The starting design was a 126-residue nanobody against a DNA-binding protein from the Terrabacteria group, possibly a single domain of that protein.

Target sequence: MGAFERPLTCKQISERTGGAISAEAVRSFCHRGPRNHPLPHVRTGRSGKYIHIRPSVFDAWYEEEERRIAG

Starting nanobody: QVQLVESGGGLVQAGDSLRLSCAASGRSFNAYTYAWFRQAPGKEREFVAAIRVFLDRTYYADSVRGRFTISKDNAKNTVNLRMNSLKSEDTAIYYCAAISLLNFRSLYDESNYDYWGQGTQVTVSS

Co-folded model of the target and the binder:
């Protein structure tokens, strides 16, 4: 697994959750302001339109979001 | 949406092991956190264990940590609870419950769970 975790698109992240979290929701989490717990991601392409998220990053963000909402 | 059916309850002696199963019917097994709650006579229902299926991440109440193991079987769409070293205080009705991953509310709070099974009785005699 090392340093070569393959980044996933918002759609692929959604598929990992069995569709419980839509690709639009994943994108929305990425677009949050810096104080609203944005989902860390990389932007690719000329205009930065393509969003990629490592699965481990999404999983960690999800667990922290649960603590943030609950606490 | 999901329907949940528990099985595997019964009468056992202290120190015995027992395995509960929760069959989840639905298309998106990965889309839920599944939990076991239990209710002893005269007591409030309490959290026992949970699994976030897509993370393969497990959570346990302190009273059962080290004795109980929650696991999943994606091929059968089941969540299982293996209960070792049973004590009389483990006597209760055990319920399987599910909450959607989009709901970021606490997995420990029974009021956050939208789907519930009918329960299976576990009785541990001395």
């Amino acid at each position: 697994m090392g340093a070569f975790e393959r980044p996933l698109t918002c759609k692929q992240i959604s598929e990992r959750t069995g569709g419980a979290i839509s690709a639009e929701a994943v994108r929305s989490f990425c677009h949050r302001g810096p104080r609203n717990h944005p989902l860390p991601h990389v932007r690719t392409g000329r205009s930065g339109k393509y969003i990629h998220i490592r699965p481990s990053v999404f999983d960690a963000w999800y667990e922290e979001e649960e603590r943030r909402i609950a606490g | 949406q999901v329907q949940l059916v528990e099985s595997g309850g019964g009468l056992v002696q202290a120190g015995d092991s027992l395995r509960l199963s929760c069959a989840a019917s639905g298309r998106s097994f990965n889309a839920y956190t599944y939990a076991w709650f239990r209710q002893a006579p005269g007591k409030e229902r309490e959290f026992v264990a949970a699994i976030r299926v897509f993370l393969d991440r497990t959570y346990y109440a302190d009273s059962v940590r080290g004795r109980f193991t929650i696991s999943k079987d994606n091929a059968k769409n089941t969540v299982n609870l293996r209960m070792n070293s049973l004590k009389s205080e483990d006597t209760a009705i055990y319920y399987c419950a599910a909450i959607s991953l989009l709901n970021f509310r606490s997995l420990y709070d029974e009021s956050n769970y939208d789907y519930w099974g009918q329960g299976t009785q576990v009785t541990v005699s001395s």

Residues are numbered sequentially along each chain, not by an antibody scheme. All structures and effects described here came from computational prediction of the interface, not from measurement.

The nanobody used all three CDRs. In CDR1, S28 and A31 lay against the target loop carrying G18 and A20. CDR2 faced an acidic helical surface, where binder R52 formed a salt bridge with target E66, binder R57 and Y59 engaged target E63, and binder F54 and L55 supplied packing. From CDR3, L101, L102 and F104 met a largely nonpolar patch that included target I21, F29, W61, Y62 and I69.

## Variant 1: L101->D

Binder L101 packed against target T17 and Y62, and its backbone hydrogen-bonded to Y62. With aspartate there, predicted affinity was lower. The variant could not be placed reliably on the target. A charge probably suited this spot poorly, since aspartate gives up water on burial and offers little nonpolar surface to a tyrosine ring.

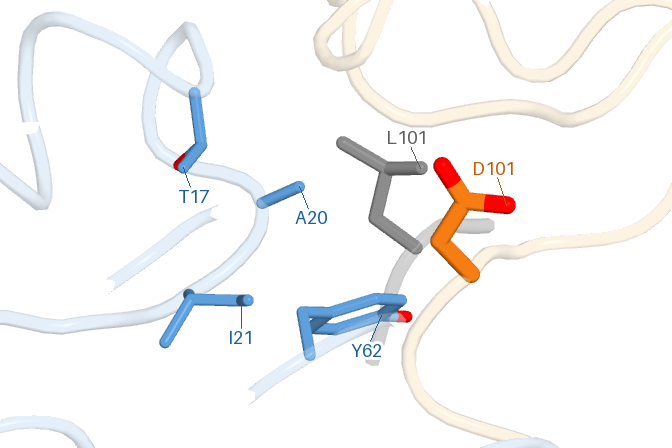
L101->D near target T17, A20, I21 and Y62, with the old side chain in gray, the new one in orange and target residues in blue. In every panel, a dashed line is a polar contact in that particular model; the text follows the consensus of the predictions, so the two can differ.

## Variant 2: R52->W/N103->I/F104->D

Besides its salt bridge to target E66, binder R52 packed on Y62. Binder N103 had no consistent contact, while F104 touched target F29, W61, Y62, E65 and I69. The combination was predicted to be damaging, and its binding mode was uncertain. Losing the charge pair or putting an acid in the nonpolar patch could each explain this.

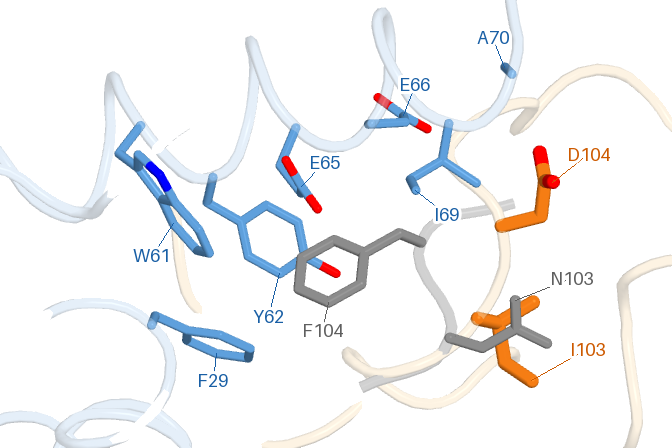
F104->D and N103->I, overlaid on the parent's pose, near target F29, W61, Y62, E65 and I69.

## Variant 3: N30->S

Binder N30 only grazed target R16, T17 and G18. Serine was predicted to be tolerated, and the parent sequence was kept. It brushed the same residues, although binder S28 lost its packing on G18. One small polar side chain apparently served as well as another here.

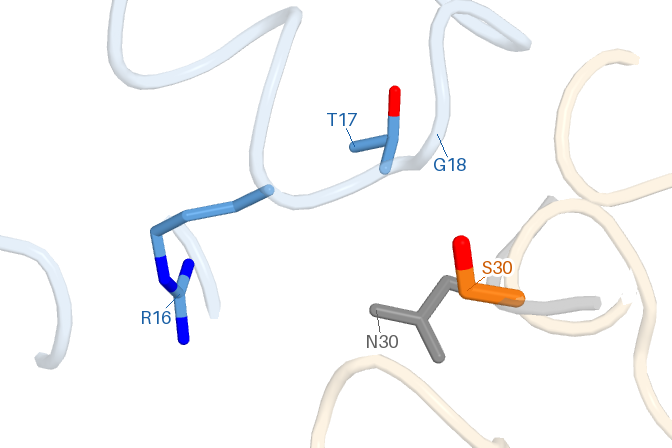
N30->S beside target R16, T17 and G18.

## Variant 4: L55->E/Y59->R/L107->H

Binder L55 rested on target D59 and E63, binder Y59 hydrogen-bonded to E63, and binder L107 skimmed E66. This variant ranked lower, with no dependable placement. Glutamate may have been repelled by the two target acids, but the other substitutions could also have contributed.

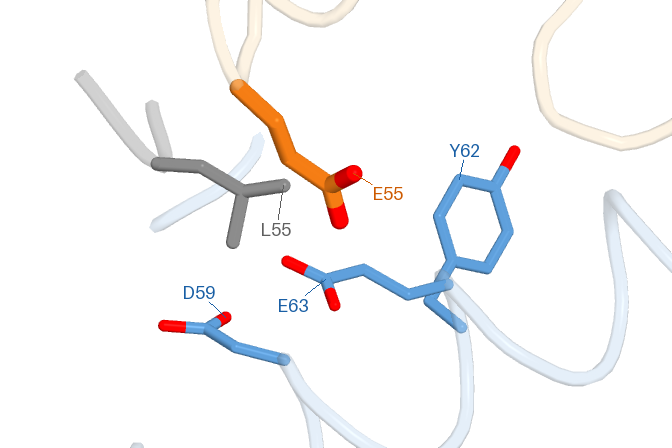
L55->E near target D59, Y62 and E63.

## Variant 5: L107->V

Here binder L107, with its faint contact to target E66, was changed alone. Predicted affinity was essentially unchanged, so the parent sequence stayed. Valine brushed E66 just as leucine had, suggesting that this peripheral position contributed little.

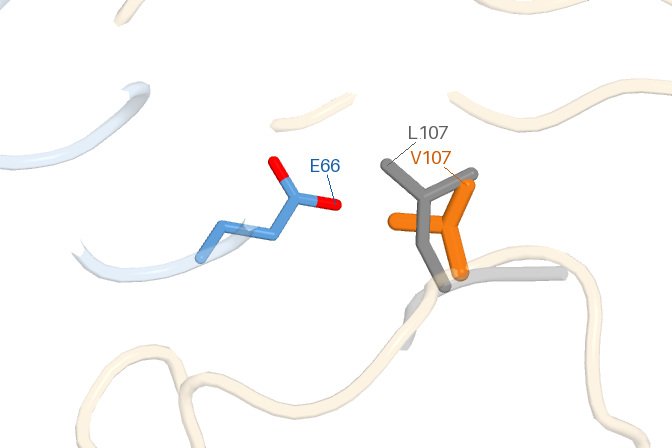
L107->V beside target E66.

## Variant 6: R52->Y/R57->P/L101->S

Binder R52 and R57 formed salt bridges with target E66 and E63, respectively, and binder L101 packed on T17 and Y62. Replacing all three was predicted to destabilize the complex, and no clear binding mode emerged. The variant removed two positive charges and a nonpolar contact while adding a proline that could distort CDR2, so the cause could not be narrowed down.

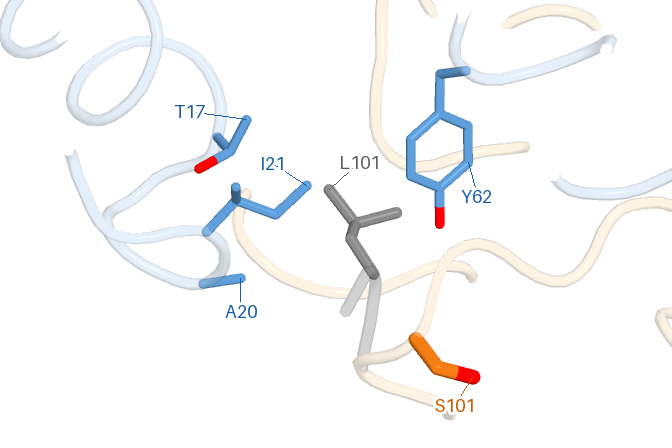
L101->S, overlaid on the parent's pose, near target T17, A20, I21 and Y62.

## Variant 7: R105->G

Binder R105 made only marginal contact with target E66. Removing its side chain was predicted to be neutral and was not carried forward. Glycine had no consistent contact, and binder F104 gained packing on target E66 while losing F29 and W61. An arginine near an acid is not necessarily a useful salt bridge, and this one seemed dispensable.

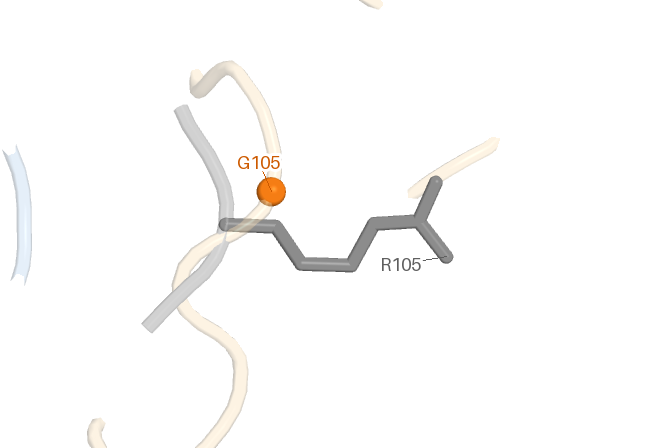
R105->G, with no target residue close enough to be drawn.

## Variant 8: L55->E/R57->K/Y59->D

Binder L55, R57 and Y59 all contacted target E63, through packing, a salt bridge and a hydrogen bond, respectively. Predicted affinity was lower, and the nanobody's position was unresolved. Lysine preserved a positive charge, but two new acids facing an acidic helix were plausibly unfavorable.

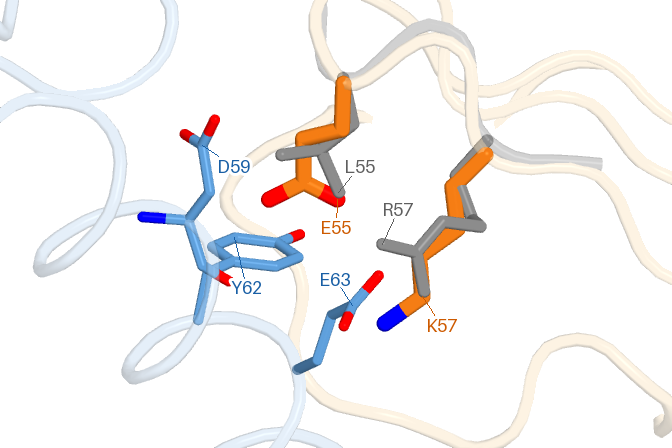
L55->E and R57->K, overlaid on the parent's pose, near target D59, Y62 and E63.

## Variant 9: S106->G

Binder S106 lay at the fringe of target E66 and A70. The glycine variant ranked about level with the parent sequence, which was retained. The same light contacts remained, so the serine hydroxyl probably added little.

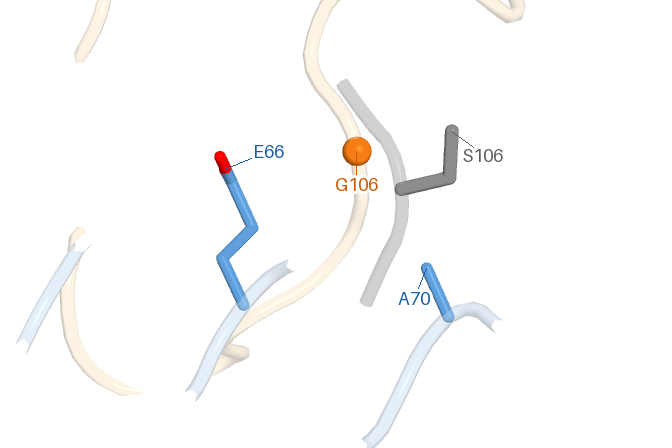
S106->G near target E66 and A70.

## Variant 10: L55->M

Binder L55, packed against target D59 and E63, was now replaced alone. Predicted affinity was much higher, and this variant became the parent sequence.

Methionine kept both contacts and also reached target Y62. Elsewhere, binder N30 gained a hydrogen bond to the backbone of target R16, binder F54 packed on R16, and binder R52 added a salt bridge to E63. The longer, flexible, uncharged side chain may have fitted along the helix more easily than branched leucine, letting neighboring residues settle closer.

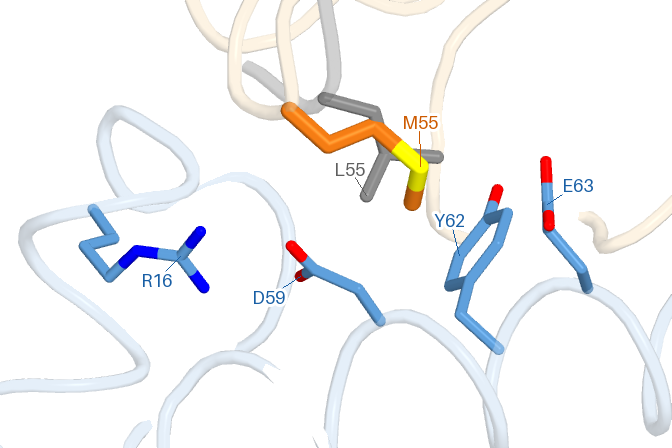
L55->M among target R16, D59, Y62 and E63.

## Variant 11: F54->G

In the new parent sequence, binder F54 packed on target R16, T17 and F58. Glycine was predicted to be severely damaging. It barely reached R16, and the N30 hydrogen bond to R16, M55 packing on E63 and L101 packing on A20 all disappeared. The ring probably both filled space and steadied the surrounding interface.

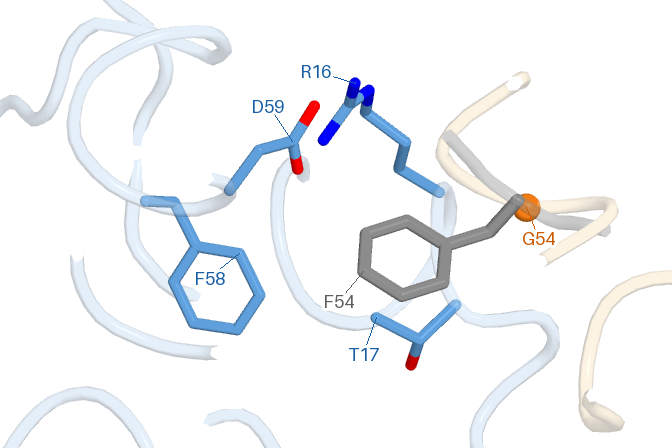
F54->G near target R16, T17, F58 and D59.

## Variant 12: Y59->N

Binder Y59 formed a hydrogen bond to target E63. With asparagine, the design ranked far lower. The new residue made no lasting contact, although binder F104 picked up packing on target E66. Asparagine can donate hydrogen bonds too, but it was probably too short to reach the acid.

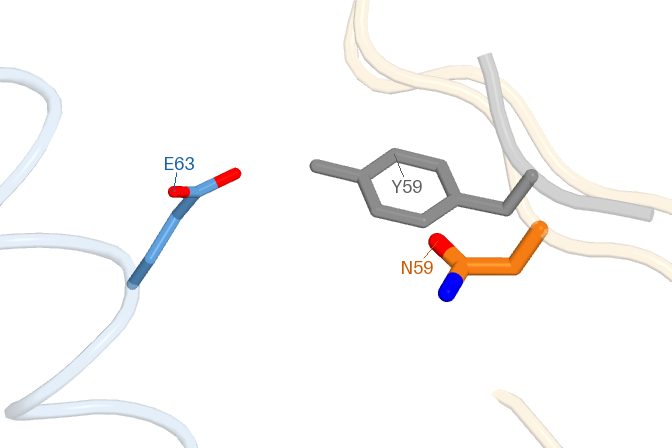
Y59->N and target E63.

## Variant 13: L102->P

Binder L102 now only brushed target A20, I21 and Y62. Proline was predicted to destabilize the complex greatly. It packed on I21, but binder L101 lost its packing on T17 and A20, and binder R52 lost its salt bridge to E63. Proline's constrained backbone may have reshaped CDR3, costing more than the added contact supplied.

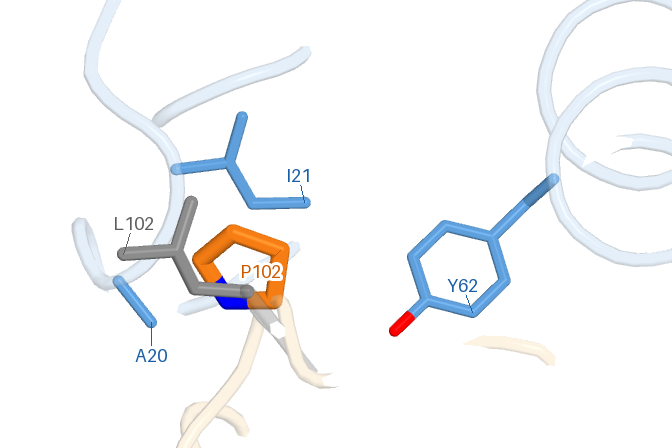
L102->P near target A20, I21 and Y62.

## Variant 14: S28->D/F104->N/S106->T

Binder S28 packed on target G18, F104 spanned the nonpolar patch, and S106 grazed E66. Together the substitutions lowered predicted affinity.

Binder D28 still packed on G18, as A31 now did, and T106 remained peripheral. N104 hydrogen-bonded to the backbone of target Y62 and packed on Y62 and E66, but no longer reached F29, W61, E65 or I69. The N30 hydrogen bond also vanished. Lost aromatic packing was a likely cause, though position 104 was not tested alone.

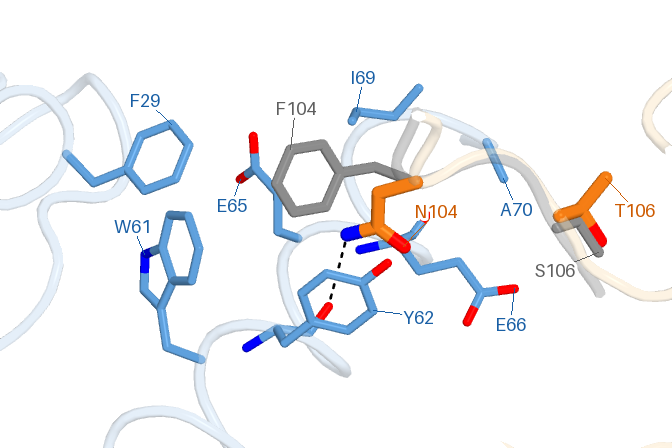
F104->N and S106->T near target F29, W61, Y62, E65, E66 and I69.

## Variant 15: L101->V

Binder L101 packed on target T17, A20 and Y62, with a backbone hydrogen bond to Y62. Valine was predicted to be advantageous and joined M55 in the parent sequence.

It kept both interactions with Y62 but gave up T17 and A20, and binder A31 also lost its packing on A20. These contacts did not explain the gain. Unlike aspartate, valine kept the position nonpolar, and its compact, branched shape may have suited the loop.

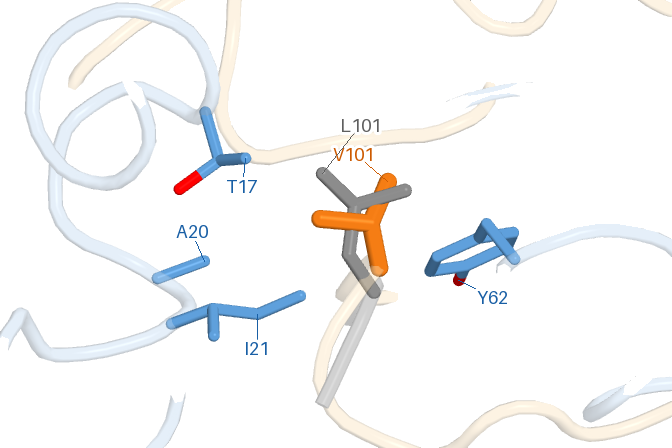
L101->V near target T17, A20, I21 and Y62.

## Variant 16: I99->L/L102->A/L107->V

Binder I99 had no consistent target contact, L102 lightly touched A20, I21 and Y62, and L107 skimmed E66. The variant ranked higher, and all three substitutions entered the parent sequence.

L99 stayed off the target and V107 stayed marginal, while A102 packed on target A20. Binder F104 gained I21, and M55 lost Y62. Alanine may have let CDR3 sit closer without proline's constraint. L107->V had been neutral in an earlier background, but no single substitution could be credited.

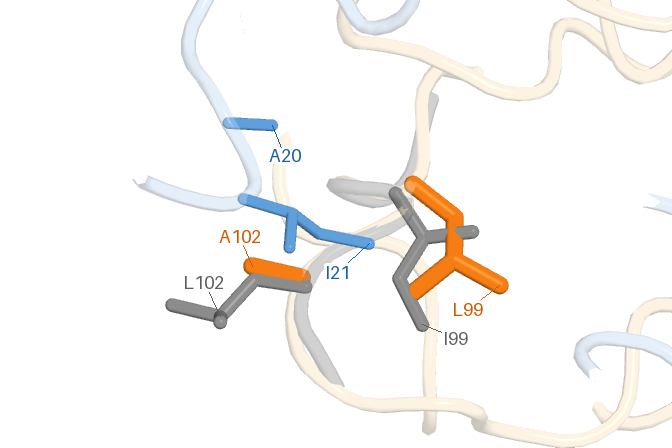
L102->A and I99->L near target A20 and I21.

## Variant 17: S100->N

Binder S100 made only slight contact with target A20. Asparagine was predicted to be tolerated, leaving the parent sequence in place. It grazed A20 in the same way, and binder S106 gained a backbone hydrogen bond to target E66. An extra modelled bond therefore did not guarantee a higher rank.

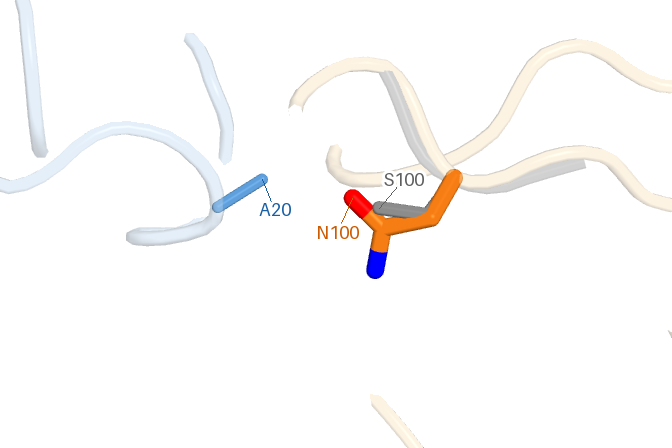
S100->N beside target A20.

## Variant 18: F54->E/A102->F/F104->Y

Binder F54 packed on target R16, T17, F58 and Y62, and A102 on A20. Binder F104 covered I21, F29, W61, Y62, E65 and I69. Predicted affinity was far lower, and the variant had no trustworthy binding mode. Losing the ring at 54 fitted the earlier glycine result, but crowding at 102 or a buried hydroxyl at 104 might also have mattered.

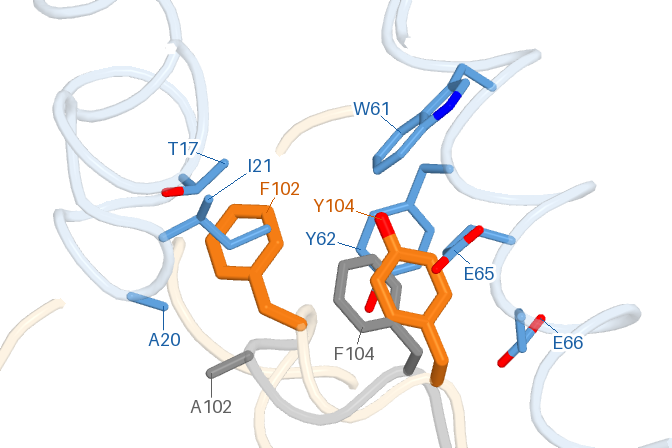
F104->Y and A102->F, overlaid on the parent's pose, near target A20, I21, W61, Y62 and E65.

## The resulting design

The best design was variant 16, carrying L55->M/I99->L/L101->V/L102->A/L107->V. Its predicted affinity was much higher than that of the start, and its interface was modelled with confidence.

Final sequence: QVQLVESGGGLVQAGDSLRLSCAASGRSFNAYTYAWFRQAPGKEREFVAAIRVFMDRTYYADSVRGRFTISKDNAKNTVNLRMNSLKSEDTAIYYCAALSVANFRSVYDESNYDYWGQGTQVTVSS

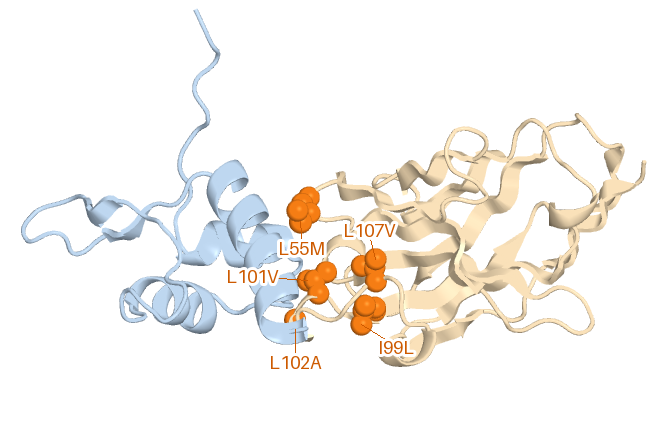
The whole final complex, with the target in pale blue, the binder in pale orange and side chains that differ from the start as orange spheres.

Against this target, the predictions favored nonpolar packing around Y62, flanked by partners for the acids E63 and E66. In CDR2, the best-supported choices were phenylalanine at 54 against target R16, T17 and F58, flexible methionine at 55 along the helix, and tyrosine at 59 to reach E63. Binder R52 and R57 supplied salt bridges, although neither was changed alone.

In CDR3, the predictions favored compact, nonpolar valine at 101, with its backbone bonded to target Y62. With evidence only from combined substitutions, they also favored alanine at 102 and phenylalanine at 104 across the nonpolar patch. Binder positions 30, 100 and 105 to 107 tolerated the single substitutions tried.

The predictions argued against removing the ring at 54, shortening the side chain at 59, proline at 102 and aspartate at 101. Less directly, they also disfavored adding acids to CDR2 where it faced the target's acidic helix.